# Reshaping a minibinder against ribosomal protein bL9

The target is bL9, a protein of the bacterial large ribosomal subunit, and the starting design is a helical minibinder of 92 residues.

Target sequence: MEIILLDKIDNLGNVGDVVTVKPGYARNYLFPKGLAVRSSKRNIAFVEEKRKNIELKIAKEEQASQAIFDSLKNVEILMEVEVGENDKLFGSVTTMDLQKALNEQNIEIEKQDILLDNPIKSLGVYDIPIKVTSSLKQNIKVNVVKK

Starting design: GYPPEAYIVLMYMALKANGGDKLPKKIRELLADPNATVKEVEEAEKEFKEALKDKRVLRSFGKSKKEQEEDIKAILKIFKDAKKKAEELEAQ

Here is the predicted structure of the unmutated complex.
Amino acid sequence: MEIILLDKIDNLGNVGDVVTVKPGYARNYLFPKGLAVRSSKRNIAFVEEKRKNIELKIAKEEQASQAIFDSLKNVEILMEVEVGENDKLFGSVTTMDLQKALNEQNIEIEKQDILLDNPIKSLGVYDIPIKVTSSLKQNIKVNVVKK
Amino acid sequence: GYPPEAYIVLMYMALKANGGDKLPKKIRELLADPNATVKEVEEAEKEFKEALKDKRVLRSFGKSKKEQEEDIKAILKIFKDAKKKAEELEAQ
Repeated sequence: MEIILLDKIDNLGNVGDVVTVKPGYARNYLFPKGLAVRSSKRNIAFVEEKRKNIELKIAKEEQASQAIFDSLKNVEILMEVEVGENDKLFGSVTTMDLQKALNEQNIEIEKQDILLDNPIKSLGVYDIPIKVTSSLKQNIKVNVVKK
Repeated sequence: GYPPEAYIVLMYMALKANGGDKLPKKIRELLADPNATVKEVEEAEKEFKEALKDKRVLRSFGKSKKEQEEDIKAILKIFKDAKKKAEELEAQ
């Protein structure tokens, strides 16, 4: 039985690969768990075309983004903030605040690419991942200090 | 067009390539679950639409704006159909 994988499976293949498996393995494991779909000539051609398109766009993005990746190396952002008692911020440092600080250093990064799980609410030094491409991340150092 | 299975593979590949496999695994599991609730399907659709705000995700769906829109419409129809199934199950 030919199938198209929806996930990487060791010793079988990667997402989008067309593989032949025993029908029982597909019916009793792969299909119920949503790990594969049945293949057809039409589905195989569609998936292959779309996979190639995705791979090409990612490769171009990575080539174009290498300079941005290198420019983020050793970046340090100094954030001067007002604090109350016990060094807690009256507000927080958000992705918008970090984006603005990066722009001041002539580094253009979209807010969604600044991987900050929660706004920063305390003083300190933070390593913040920046998504440069789908496969490429670079950390910046954010030093949050008072005044 | 193409059958839903082909668009599920496309969605999975595009999301994984740009954000890892957490979201695409969640959506795939929900779309394969005959007992997915209306709320679960709506939440997954909302997360998918939020992911589309990333231009890199959009570019993974096609070479042109028209092709991107066609592929995304097909995927959104899959969510719509899954929601209808969930509504019918909850009504009975």

The binder's first helix lies across a largely hydrophobic surface formed by target Ile4, Leu6, Val15, Val37, Phe46, Val47 and Ile54. Its second helix reaches target Asp7, while its fourth and fifth bring charged side chains to target Lys50, Lys57 and Glu61. Every structure here is computed, and every verdict on binding comes from a prediction about the interface, not a measurement. Substitutions always refer to the binder, and each round is compared with the current lead, the best design so far.

## Round 1: Y12Q/K25R

Tyr12, in the first helix, packs against target Leu6 and Val15, and Lys25, in the second, pairs with target Asp7. Changing both is predicted to weaken binding severely, and no reliable pose emerges. Arginine keeps the charge, so losing the aromatic ring is the likelier cause, though the pair is not separated.

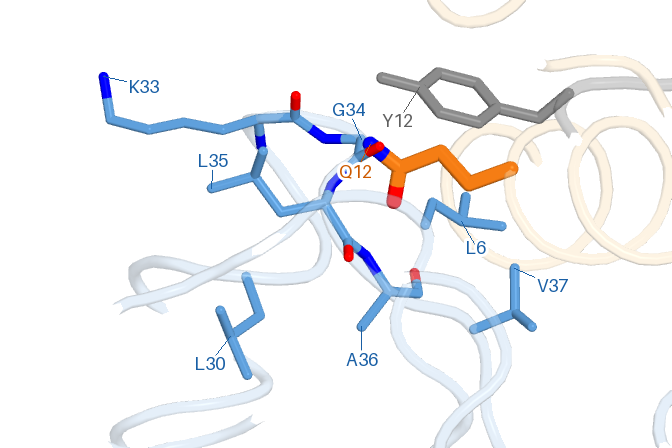
Y12Q overlaid on the earlier pose near target Leu6 and Gly34, with the old side chain gray, the new one orange and target residues blue. The close-ups each come from a single predicted structure, whose polar contacts are dashed; the description keeps to bonds found in a majority of the models.

## Round 2: A14V/R59E

Ala14 in the first helix grazes target Ile54. Arg59 in the fourth rests on target Lys57 and forms a salt bridge with target Glu61. Predicted binding is improved, and this becomes the current lead.

Val14 now packs against Ile54, while Glu59 gives up the bridge and only brushes Lys57. Better hydrophobic filling or less positive charge beside the lysine could each contribute.

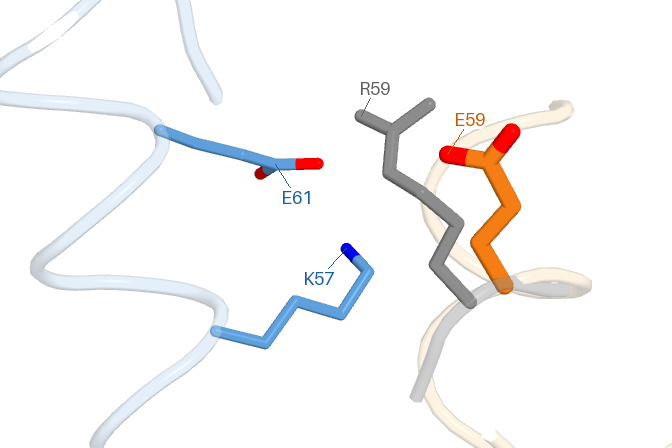
R59E with target Lys57 and Glu61.

## Round 3: R56D

In the current lead, Arg56 of the fourth helix makes only glancing contact with target Glu61. Aspartate here is predicted to be highly damaging, and the binder cannot be placed with confidence. Repulsion from Glu61 is conceivable, but so light a contact hardly explains the size of the loss.

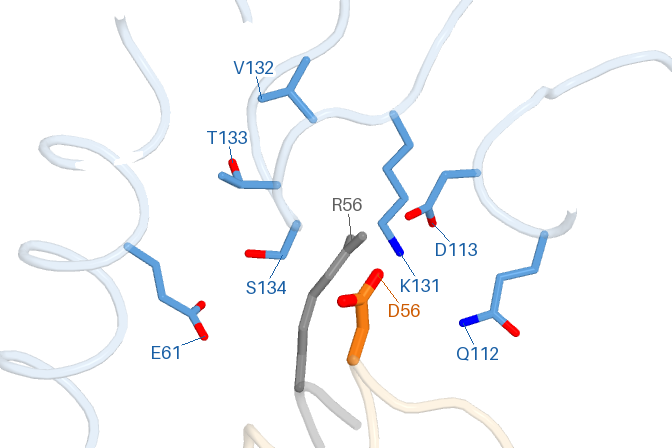
R56D overlaid on the earlier pose near target Glu61, Asp113 and Lys131.

## Round 4: R28Y/E67Y

Arg28, in the second helix, bridges to target Asp7, hydrogen-bonds to the backbone of target Leu6 and Gly34, and packs along this surface as far as target Leu35. Glu67, in the fifth, pairs with target Lys50. The modelled interaction gets weaker, with no dependable pose. Tyrosine can replace neither charge, so either lost salt bridge may matter.

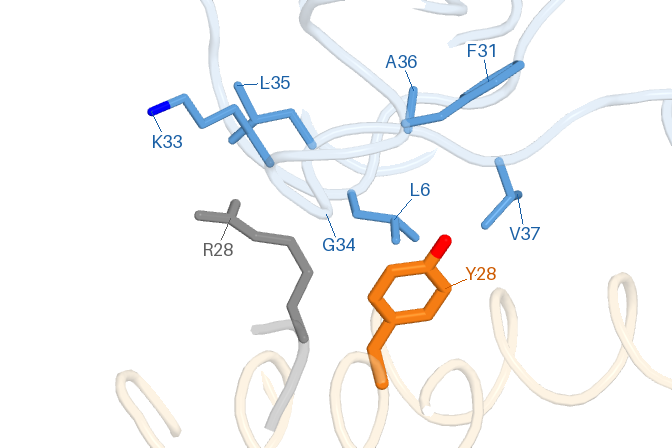
R28Y beside target Leu6, Gly34 and Leu35.

## Round 5: K63Y/D71A

Loop residue Lys63 skims target Asn53, and Asp71 in the fifth helix forms a salt bridge with target Lys50. Predicted binding is sharply reduced, and the pose becomes uncertain. Removing an acidic partner of Lys50 is a plausible cause, although the bulky tyrosine cannot be excluded.

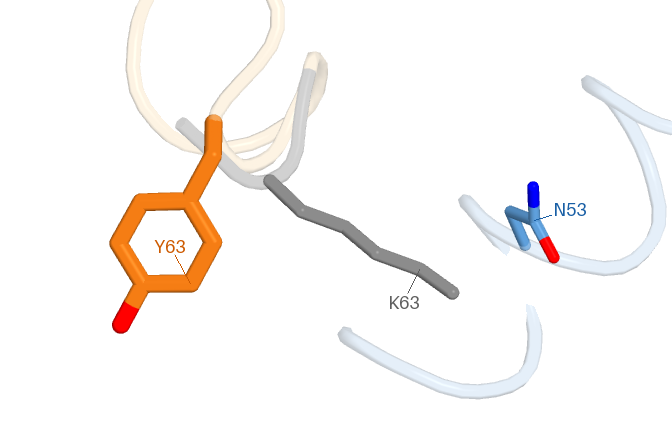
K63Y beside target Asn53.

## Round 6: M13L/G20Y

Met13 reaches from the first helix to target Val47, Arg51 and Ile54, while Gly20 lies in a loop without steady target contact. The pair is predicted to impair binding.

Leu13 touches the same residues only lightly, and Tyr20 finds no lasting partner, though binder Lys63 settles against target Asn53. A shorter, branched side chain probably fills this site less well than flexible methionine.

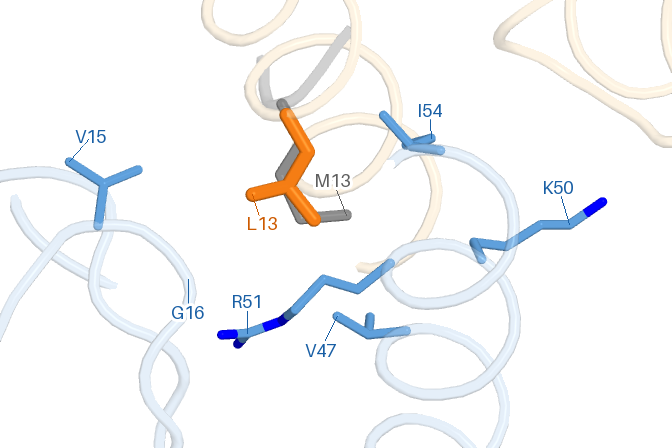
M13L among target Val47, Arg51 and Ile54.

## Round 7: Y2P

Tyr2, in the N-terminal loop, lies against target Arg42 and Phe46. With proline, the modelled interaction gets much weaker and no convincing pose remains. A broad aromatic ring suits both neighbors, and proline presumably loses that packing while also constraining the backbone.

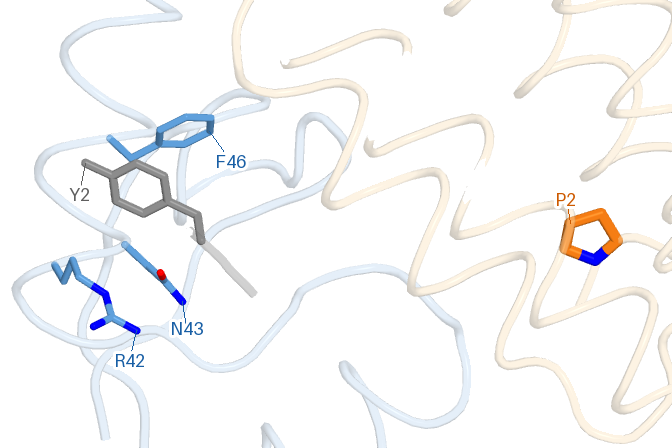
Y2P overlaid on the earlier pose near target Arg42, Asn43 and Phe46.

## Round 8: V9I/R56H

Val9 in the first helix nestles among target Ile4, Leu6 and Val47, and Arg56 grazes target Glu61. Together these substitutions are predicted to weaken binding.

Ile9 keeps the old contacts and adds target Val37, and His56 remains marginal. Binder Tyr12, however, loses a hydrogen bond to the target Leu6 backbone. The extra bulk may nudge the helix, but the histidine could also be responsible.

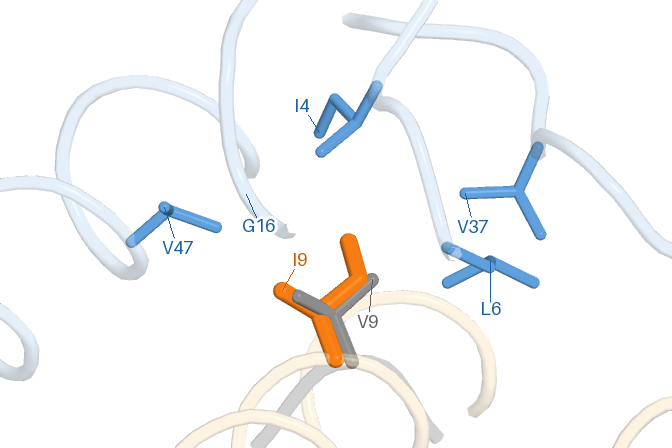
V9I among target Ile4, Leu6, Val37 and Val47.

## Round 9: E5W/A17W

Both positions are in the first helix, Glu5 against target Val37 and Ala17 against target Ile58. The tryptophans are predicted to impair binding heavily, leaving no trustworthy pose. One or both rings may be too large for a helix already lying close to the target.

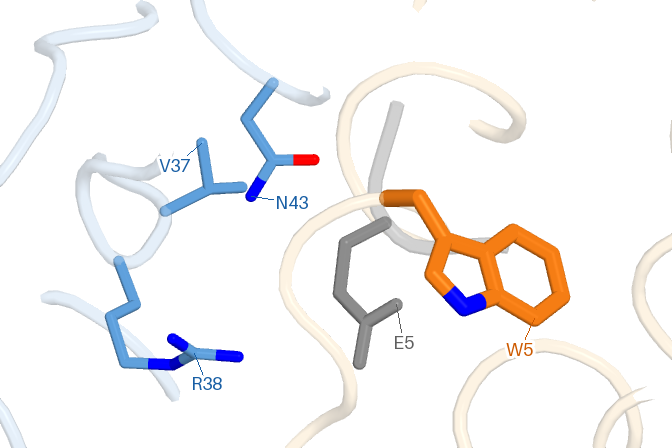
E5W near target Val37, Arg38 and Asn43.

## Round 10: G20F/R56D

Gly20 has no steady target partner, and Arg56 still only brushes target Glu61. This combination is predicted to strengthen binding and becomes the current lead.

Asp56 forms a salt bridge and a backbone hydrogen bond with target Lys57, despite lying near Glu61. Binder Glu59 and Lys63 pack against target Lys57 and Asn53, respectively. Meanwhile binder Tyr12 and Arg28 lose their bonds to the target Leu6 backbone, and Tyr12 leaves target Val15.

R56D alone was predicted to be highly damaging in this same background, so Phe20 makes the difference. It has no steady target contact and may act through the loop's conformation.

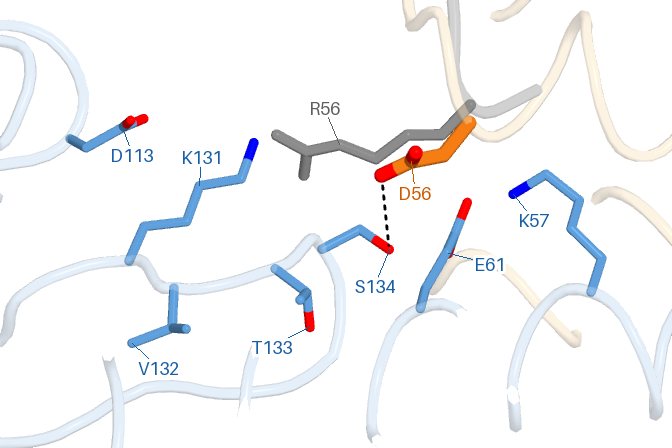
R56D near target Lys57 and Glu61.

## Round 11: Y7E

Tyr7 in the first helix packs against target Phe46. Predicted binding is reduced by glutamate, which scarcely reaches the ring. Binder Gly1 also loses its backbone hydrogen bond to target Arg42, although binder Ala6 gains contact with target Asn43. A carboxylate is probably a poor substitute for aromatic packing here.

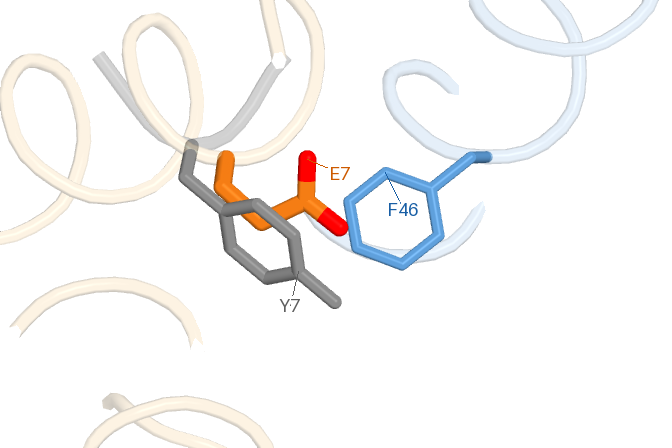
Y7E beside target Phe46.

## Round 12: A32I

Ala32 in the second helix lightly touches target Pro32, Lys33 and Gly34. Isoleucine is predicted to be very damaging, and the complex has no well-defined pose. Light contact need not mean spare room: a β-branched side chain may crowd the target or disturb its own helix.

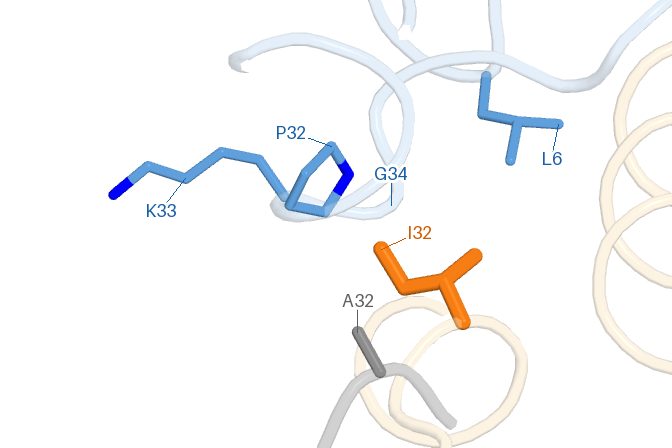
A32I overlaid on the earlier pose near target Pro32, Lys33 and Gly34.

## Round 13: R28A/E59V

Arg28 pairs with target Asp7 and lies along target Leu6, Gly34 and Leu35. Glu59 rests on target Lys57, close to the like charge of target Glu61. The modelled interaction gets far weaker.

Ala28 retains only Gly34, while Val59 still packs on Lys57. Binder Asp56 loses its bridge to that lysine, and binder Met13 leaves target Gly16. Stripping away the arginine looks the larger loss, consistent with round 4, though neither round isolates it.

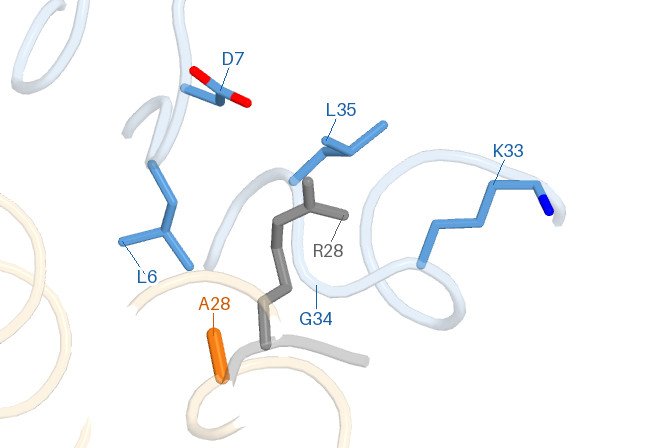
R28A near target Leu6, Asp7 and Gly34.

## Round 14: P24R

Pro24, in the second helix, makes no sustained contact with the target. Arginine is predicted to be advantageous, and the variant becomes the current lead.

Arg24 forms a salt bridge with target Asp7, hydrogen-bonds to the target Leu6 backbone and packs against Asp7 and target Val15. Binder Lys16 relinquishes its own bridge to Asp7. The gain probably comes from one long side chain supplying charge, hydrogen bonding and packing together.

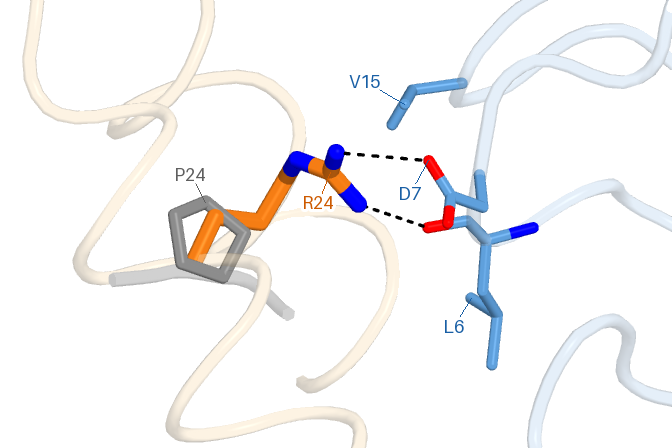
P24R with target Leu6, Asp7 and Val15.

## Round 15: V9I/R24A

Val9 sits among target Ile4, Leu6 and Val47, and Arg24 engages target Leu6, Asp7 and Val15. Predicted binding is greatly reduced.

Ile9 again adds target Val37, but Ala24 has no steady partner. Binder Lys16 returns to Asp7 and binder Tyr12 regains its contacts with Val15 and the Leu6 backbone, while binder Ile8, Met13 and Arg28 each lose an interaction. Given round 14, the missing arginine probably accounts for much of the drop, though isoleucine may contribute.

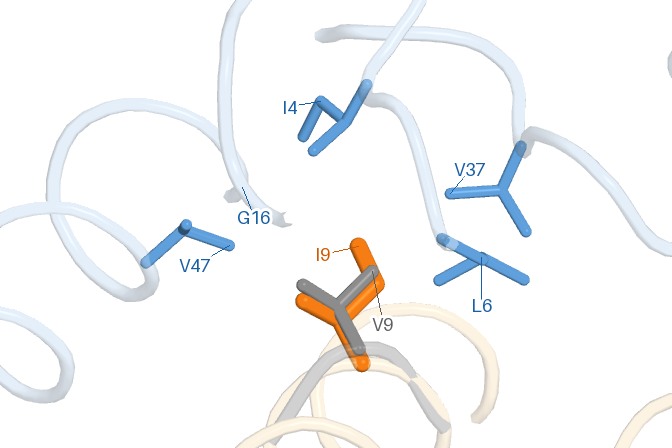
V9I surrounded by target Ile4, Leu6, Val37 and Val47.

## Round 16: I8M/M13I

In the first helix, Ile8 packs on target Leu6, and Met13 spans target Gly16, Val47 and Arg51. The exchange is predicted to impair binding.

Met8 just grazes Leu6, Ile13 keeps only Gly16, and binder Val14 loses target Ile54. As in round 6, a branched residue appears to lack methionine's reach, although both rounds include another substitution.

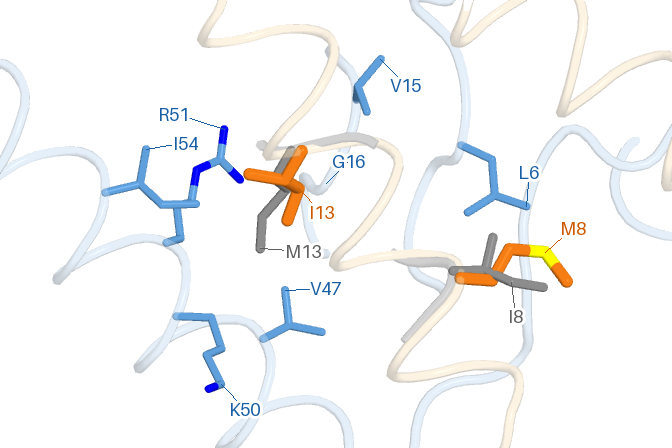
I8M and M13I near target Leu6, Gly16, Val47 and Arg51.

## Round 17: K16N/D56N

Lys16 in the first helix packs against target Val15. Asp56, no longer bridging to target Lys57 in the current lead, lies near the like charge of target Glu61. Predicted binding is essentially unchanged, so the lead stays.

Asn16 maintains the Val15 contact, Asn56 packs on Glu61, and binder Glu59 is no longer close to that glutamate. Neither replaced charge seems essential here, unless their effects cancel.

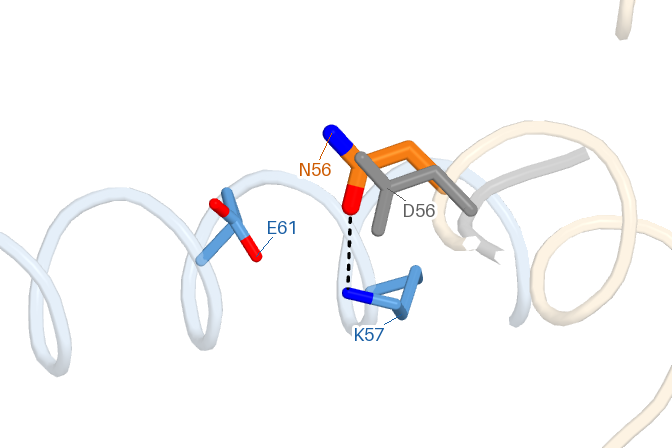
D56N near target Lys57 and Glu61.

## The final design

The best design is the round 14 lead, carrying A14V/G20F/P24R/R56D/R59E. Its interface is confidently modelled, and its predicted binding is much stronger than that of the starting design.

Final sequence: GYPPEAYIVLMYMVLKANGFDKLRKKIRELLADPNATVKEVEEAEKEFKEALKDKDVLESFGKSKKEQEEDIKAILKIFKDAKKKAEELEAQ

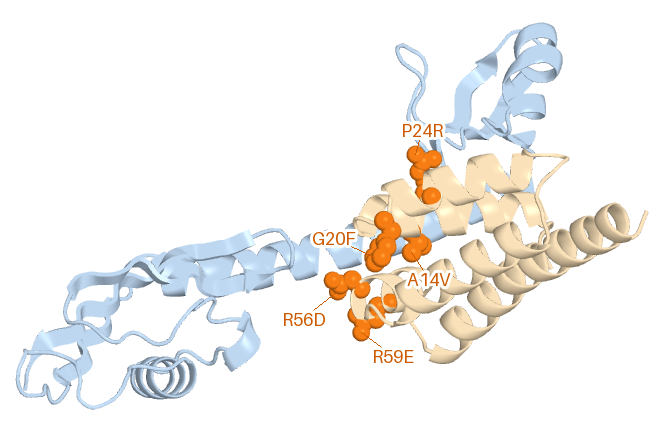
The final complex, with the target pale blue, the binder pale orange and side chains that differ from the start as orange spheres.

## What this target wants

The predictions favor a closely fitted hydrophobic first helix. Binder Tyr2 and Tyr7 supply aromatic packing on target Phe46, and each has support from a single substitution. Evidence from paired changes favors Ile8, Val9 and Tyr12 around target Leu6, a long, flexible Met13 reaching target Val47 and Arg51, and Val14 against target Ile54.

Around that core, they favor arginines at binder positions 24 and 28, which engage target Asp7 and nearby backbone, and more tentatively the acids at binder 67 and 71 facing target Lys50. Binder position 56 depends on context: aspartate is favored only alongside Phe20, and asparagine appears tolerated in that setting.

The models argue against enlarging binder Ala32 to isoleucine, placing tryptophans at both 5 and 17, or trading the interface tyrosines and arginines for shorter side chains.